A minibinder against a bacterial nucleotidyltransferase family protein

The binder covered a patch of a bacterial nucleotidyltransferase family protein where a helix displayed hydrophobic side chains, bordered by charged residues on that helix, a strand and nearby loops. All structures and changes in binding described here were computational predictions, and none was checked by experiment.

Target sequence: MNPAECIREHMPELRDEYLVSKIGIFGSYARGEANNASDVDVLVEFSRPVDLFHFISLQERLAEILGRKVDLATPRALKPLIKDQILREVLYL

Starting binder, 94 residues: SRKEEVLEELRDFKERVKDFVERKVEKGEYDSVEEFFEDMKDLLPRSMGELVGDGFISEEEIEDIIEEVKEEENDPSEAIDRIFDEFIEIVENQ

In the starting model, the binder's first two helices faced the target's hydrophobic L52, F53, F55 and I56, while its polar residues reached target S57, E60, D41, V70, D71 and K79. Every variant was made by mutating the incumbent, the best binder up to that point, and was compared with it.

The first mutation, D42E, lengthened an acidic side chain in the second helix that had no steady contact with the target. The calculation favored it, and it became the incumbent. E42 only grazed target R76, while binder F13 lost its contact with target L52. The longer reach toward a positive charge may have helped, though so faint a contact explained little.

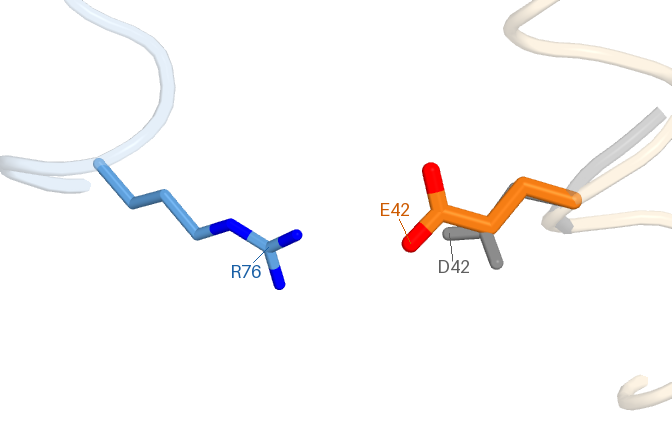
D42E beside target R76, with the old side chain gray, the new one orange and target residues blue. Here and below, any dashes link polar atoms that lie close in one sampled model; the text follows the consensus of the predictions, so the two can differ.

F20I+R23Y+E35M+L43Y altered both interface helices. F20 had rested on target L52, F55 and I56, R23 had hydrogen-bonded to the backbone of target V70, E35 had paired with target K79, and L43 had touched target L52. The variant was strongly disfavored and could not be placed reliably on the target. Hydrophobic and polar contacts had changed together, so no single mutation could be blamed.

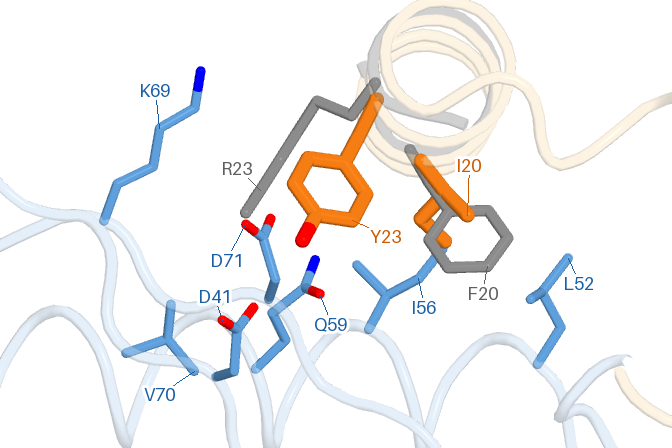
F20I and R23Y laid onto the earlier pose, near target L52, I56, V70 and D71.

In F13K+F20L+K27D+L44M, the residues replaced were F13 on target F53, F20 on the hydrophobic patch, K27 in a salt bridge with target D71, and L44 at the fringe of target L52. The calculation disfavored this set and left its placement uncertain. Removing aromatic rings and setting an acid opposite an acid were both plausible costs.

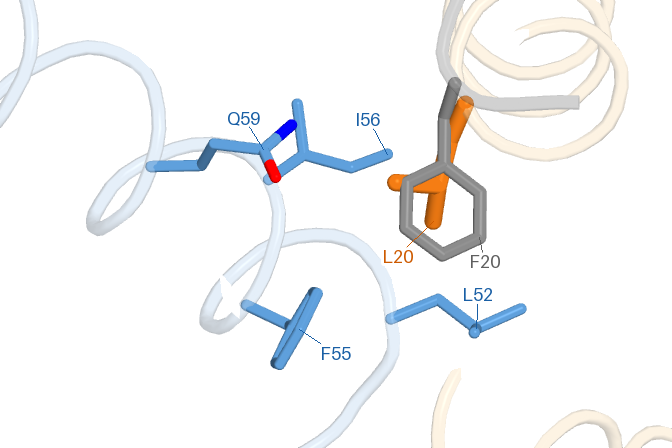
F20L with target L52, F55, I56 and Q59.

S47N enlarged a second-helix serine that had hydrogen-bonded to the backbone of target L52. It was heavily disfavored, and no dependable model of the complex emerged. Asparagine can also form hydrogen bonds, but was probably too bulky so close to the target's main chain.

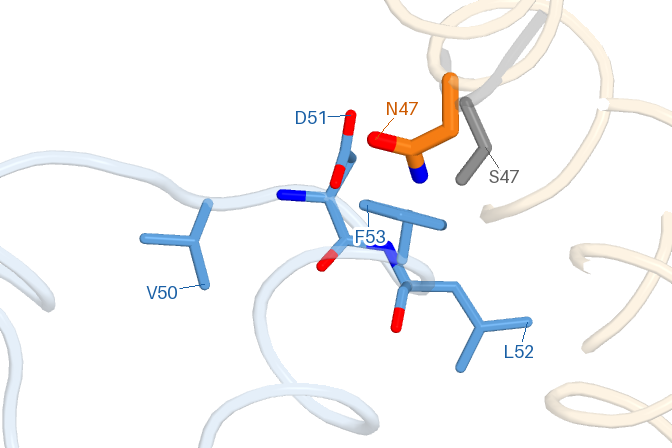
S47N laid onto the earlier pose, with target D51, L52 and F53.

E29I changed a loop residue whose backbone had hydrogen-bonded to target K79. The calculation disfavored it, with the binding mode unresolved. A backbone bond needs no particular side chain, so the branched isoleucine may instead have disturbed the loop's shape.

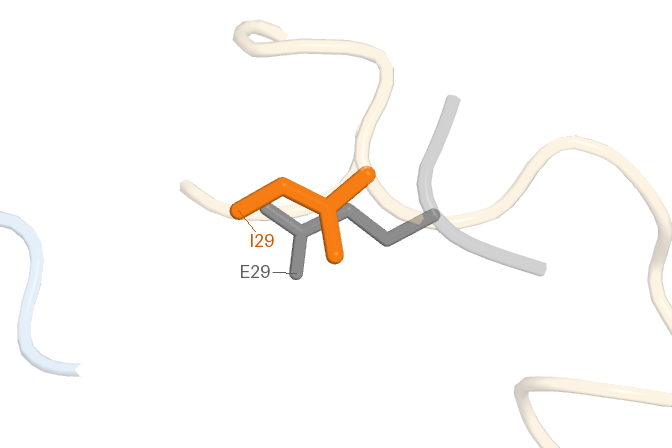
E29I, with no target residue close enough to be drawn.

S47G removed the side chain of the serine bonded to the backbone of target L52. This variant was disfavored and had no trustworthy pose. Glycine offers little packing surface and tends to loosen a helix, either of which could have mattered.

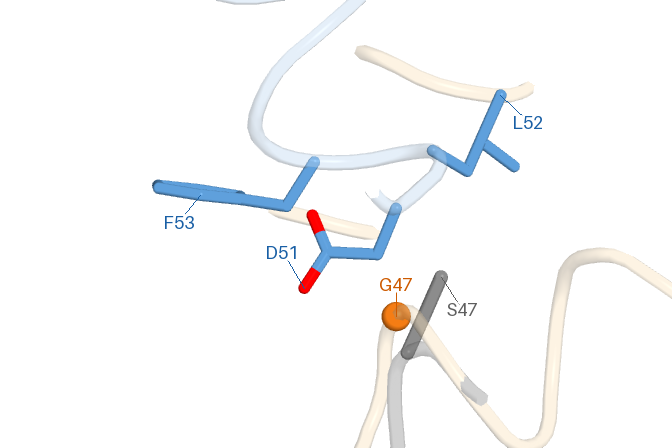
S47G with target D51, L52 and F53.

F13L+F20L+D31N+M48L replaced the phenylalanines lying on the target's hydrophobic helix, an aspartate paired with target K79, and a methionine with no steady contact. The calculation disfavored it by a wide margin, and its position on the target was uncertain. Smaller side chains may have underfilled the interface, although the lost charge could also have contributed.

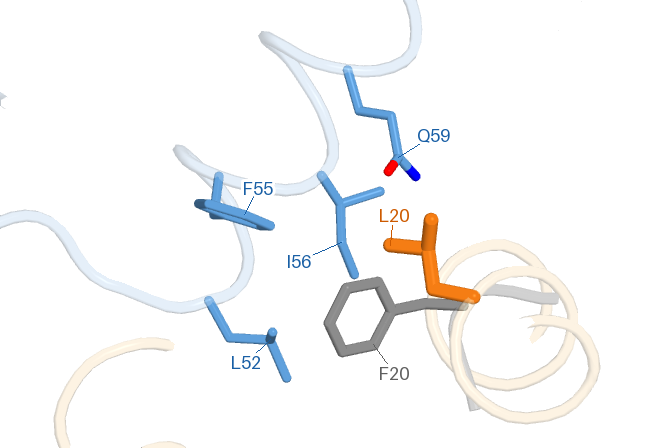
F20L laid onto the earlier pose, with target L52, F55, I56 and Q59.

R23Q neutralized the first-helix arginine that had hydrogen-bonded to the backbone of target V70. The calculation was essentially indifferent, and the incumbent stayed. Glutamine made the same bond, suggesting that a long polar side chain sufficed here without a charge.

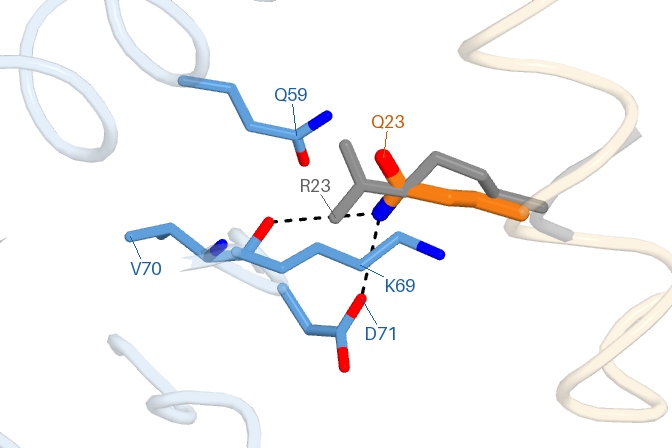
R23Q with target Q59, K69, V70 and D71.

R16N+F20A+D31W+S47F came next. R16 had lain against target F53 and bonded to target S57 and E60, while F20 had covered the hydrophobic patch, D31 had paired with target K79, and S47 had met the backbone of target L52. The combination was strongly disfavored and yielded no reliable pose. Lost salt bridges, a cavity at position 20 and crowding at position 47 were all possible causes.

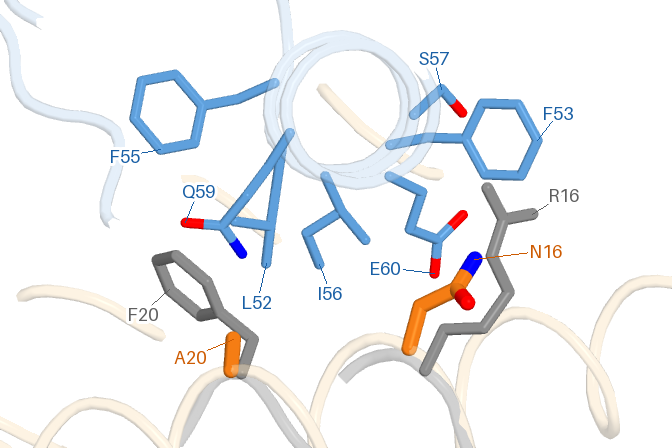
F20A and R16N laid onto the earlier pose, with target L52, F53, I56, S57 and E60.

K27R exchanged one positive side chain for another, where the first-helix lysine had lain against target D71 and formed a salt bridge with it. The calculation disfavored it sharply and could not settle the binder's placement. Charge alone did not explain this; arginine's broader tip may have fitted the site poorly.

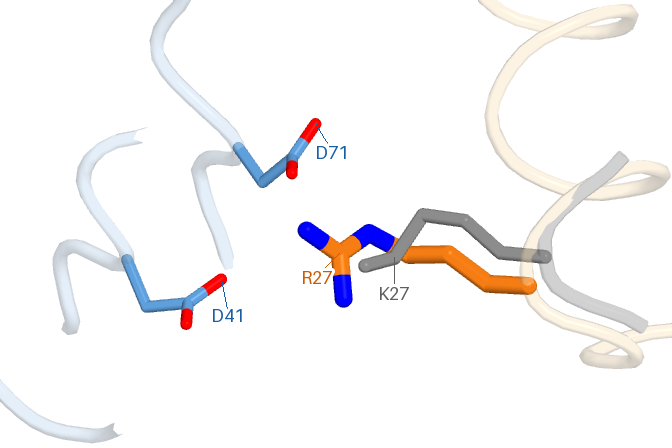
K27R laid onto the earlier pose, with target D41 and D71.

F13W enlarged the first-helix ring that had rested on target F53. It was strongly favored and became the incumbent, retaining D42E. Tryptophan reached target I56 as well as F53. Binder V17, S47 and F84 also came against target F53, while binder R16 lost that contact. The larger ring apparently filled spare room and helped enclose the target's phenylalanine.

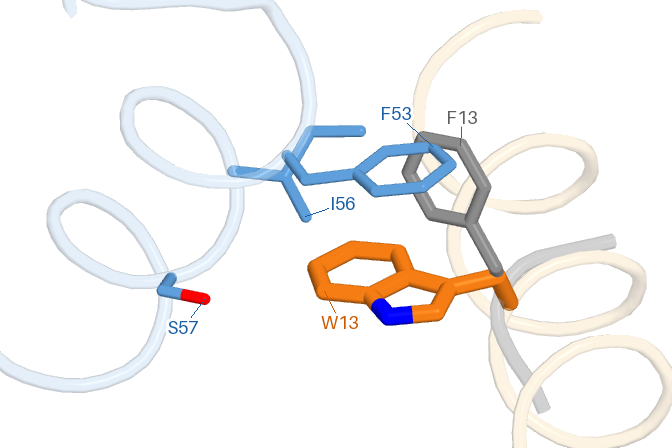
F13W with target F53, I56 and S57.

W13Y+V17A+D31K+L43M changed that tryptophan, together with V17 on target F53, D31 opposite target K79 and L43 on target L52. The calculation strongly disfavored the variant, whose pose was unreliable. Thinner hydrophobic packing and a lysine facing a lysine might each have hurt.

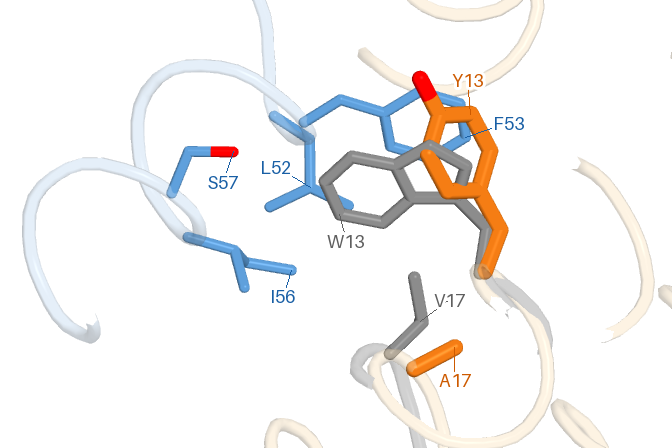
W13Y and V17A laid onto the earlier pose, with target L52, F53, I56 and S57.

In D19R+M40F+S47A+I62V, only S47 had been in steady contact, touching target D51 and F53 and bonding to the backbone of target L52. The variant was favored, and all four mutations passed into the new incumbent. R19 formed a salt bridge with target E60, F40 settled on target L52, and A47 stayed against target D51 and F53 without the hydrogen bond. V62, in the third helix, made no steady contact.

Elsewhere, binder L44 met target F53 and binder E29 regained its backbone bond to target K79, though binder R23 approached the like charge of target K69. The added salt bridge and ring were plausible gains, but no mutation was tested alone. Alanine's tolerance, set beside the asparagine and glycine results, suggested that position 47 needed a small, helix-compatible side chain more than a hydroxyl.

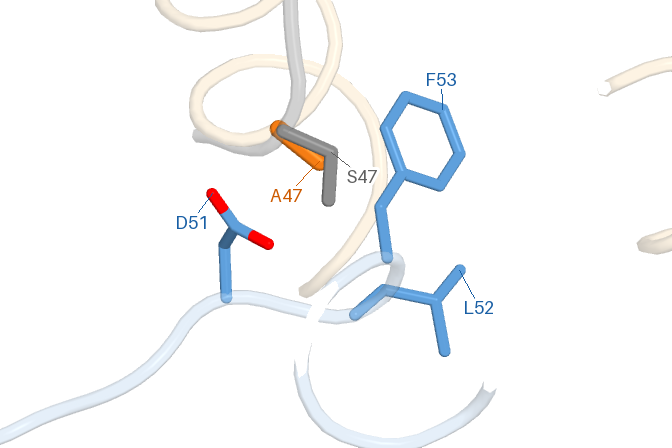
S47A with target D51, L52 and F53.

W13R put a charged side chain in place of the ring spanning target F53 and I56. The calculation disfavored it heavily. Arginine still touched target F53 but not I56; binder L51 also left target F53, while binder L43 met target D51. A flexible, charged chain was probably a poor substitute for a broad hydrophobic face.

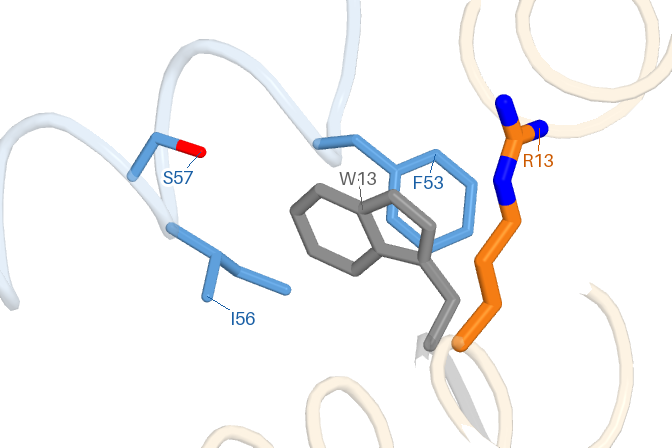
W13R with target F53, I56 and S57.

F37L shrank a second-helix residue with no steady target contact. It was strongly disfavored. Leucine made no steady contact either, but binder E29 lost its bond to target K79 and binder K24 gained one to the backbone of target L72. The effect seemed indirect, perhaps arising from altered packing within the binder.

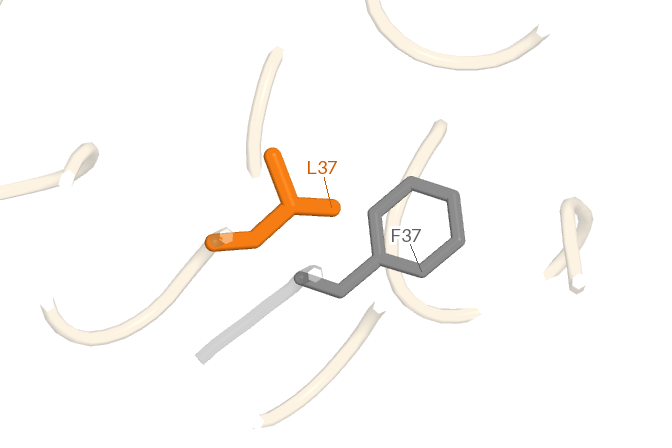
F37L, with no target residue close enough to be drawn.

V17A trimmed the first-helix valine lying on target F53. The calculation came down firmly against it and offered no dependable pose. The missing methyl groups probably left a gap beside the target's ring.

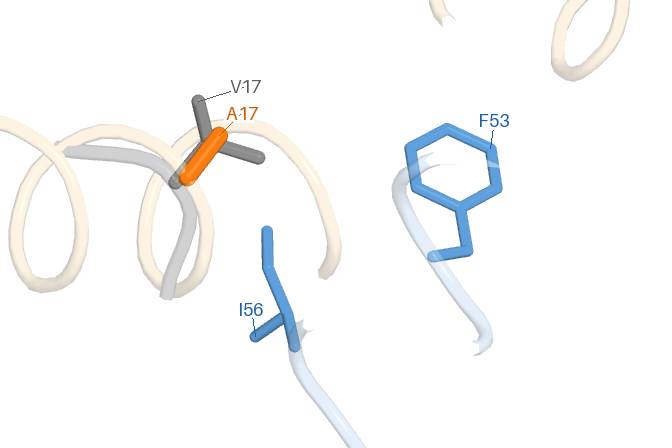
V17A with target F53 and I56.

W13L substituted a smaller hydrophobic residue for the tryptophan on target F53 and I56. It was disfavored by a large margin, with the complex poorly defined. Hydrophobicity alone was apparently insufficient, and the size and flatness of the ring seemed to count.

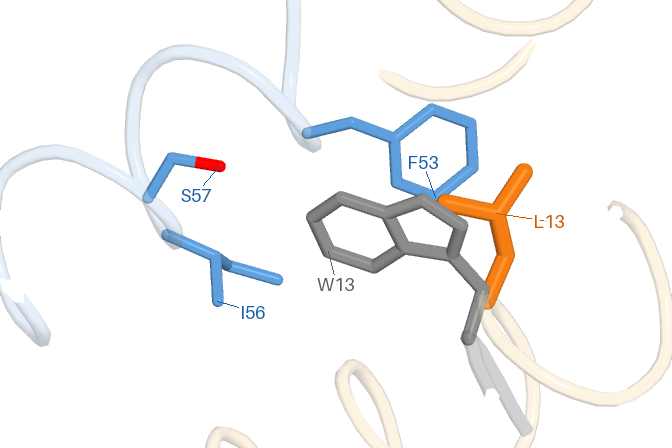
W13L with target F53, I56 and S57.

R23F+L44M+M48S+F84I replaced an arginine that by then lay against target K69 and formed salt bridges with target D39 and D71, plus three residues touching target F53. The calculation strongly disfavored it. F23 rested on target V70 and D71, M44 only brushed target L52, and S48, I84 and the unchanged binder L51 no longer held target F53. Binder V17 gained target I56, and binder K24 bonded to target D71 and L72. These gains apparently could not offset the lost salt bridges and the opened enclosure around target F53.

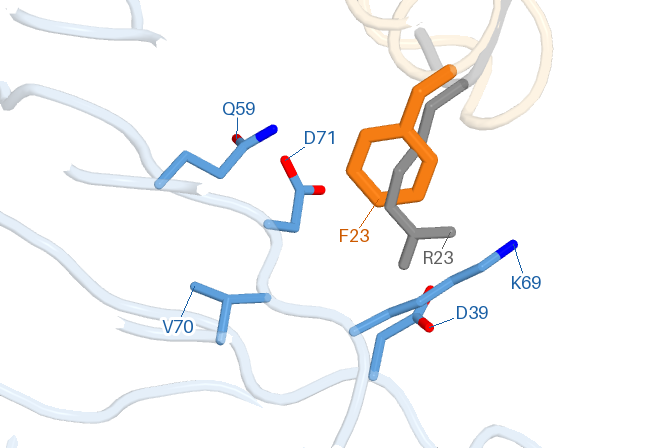
R23F with target D39, K69, V70 and D71.

V17W placed a large ring where valine had touched target F53. The variant was strongly disfavored and could not be positioned with confidence. Taken with V17A, this suggested a snug space that alanine underfilled and tryptophan overfilled.

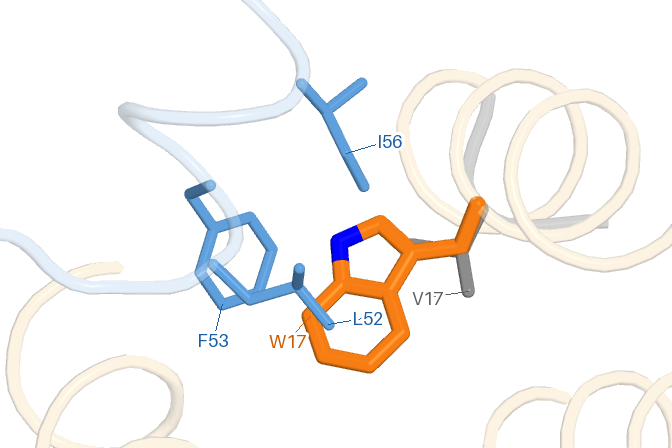
V17W with target L52, F53 and I56.

The best design overall carried F13W+D19R+M40F+D42E+S47A+I62V. The calculation strongly favored it over the starting binder, and its predicted interface was confident.

Final binder: SRKEEVLEELRDWKERVKRFVERKVEKGEYDSVEEFFEDFKELLPRAMGELVGDGFISEEEVEDIIEEVKEEENDPSEAIDRIFDEFIEIVENQ

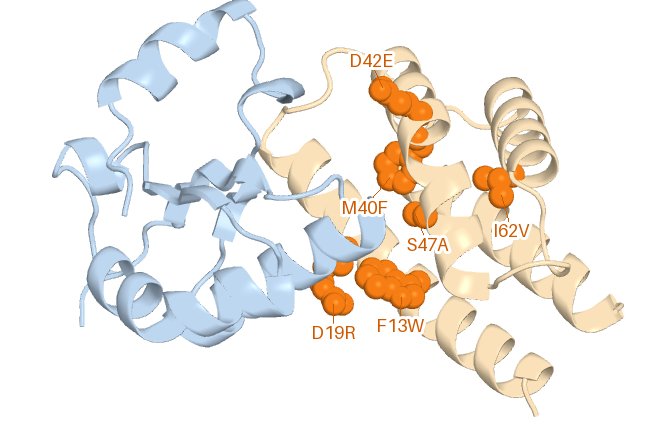
The final complex, with the target pale blue, the binder pale orange and side chains that differ from the start as orange spheres.

The predictions favored, above all, a close hydrophobic fit around target F53, supplied by binder W13, V17, L44, A47, M48, L51 and F84. Position 13 did best with tryptophan, position 17 with the mid-sized valine, and position 47 with a small residue such as alanine or serine. Binder F20, F40 and L43 covered target L52, with F20 extending to target F55, I56 and Q59. Every replacement of F20 was disfavored, though always in combination with other mutations.

Around this center, the favored design matched the target's charges: binder R16 and R19 faced target E60, binder K27 faced target D71, and binder D31 and E35 faced target K79. Position 27 preferred lysine even to arginine, whereas position 23 accepted arginine or, in an earlier incumbent, glutamine. The predictions argued against a charge or a smaller side chain at position 13, crowding at 17 or 47, trimming those two to alanine and glycine respectively, and disturbing binder E29 or F37, which appeared to support the interface indirectly.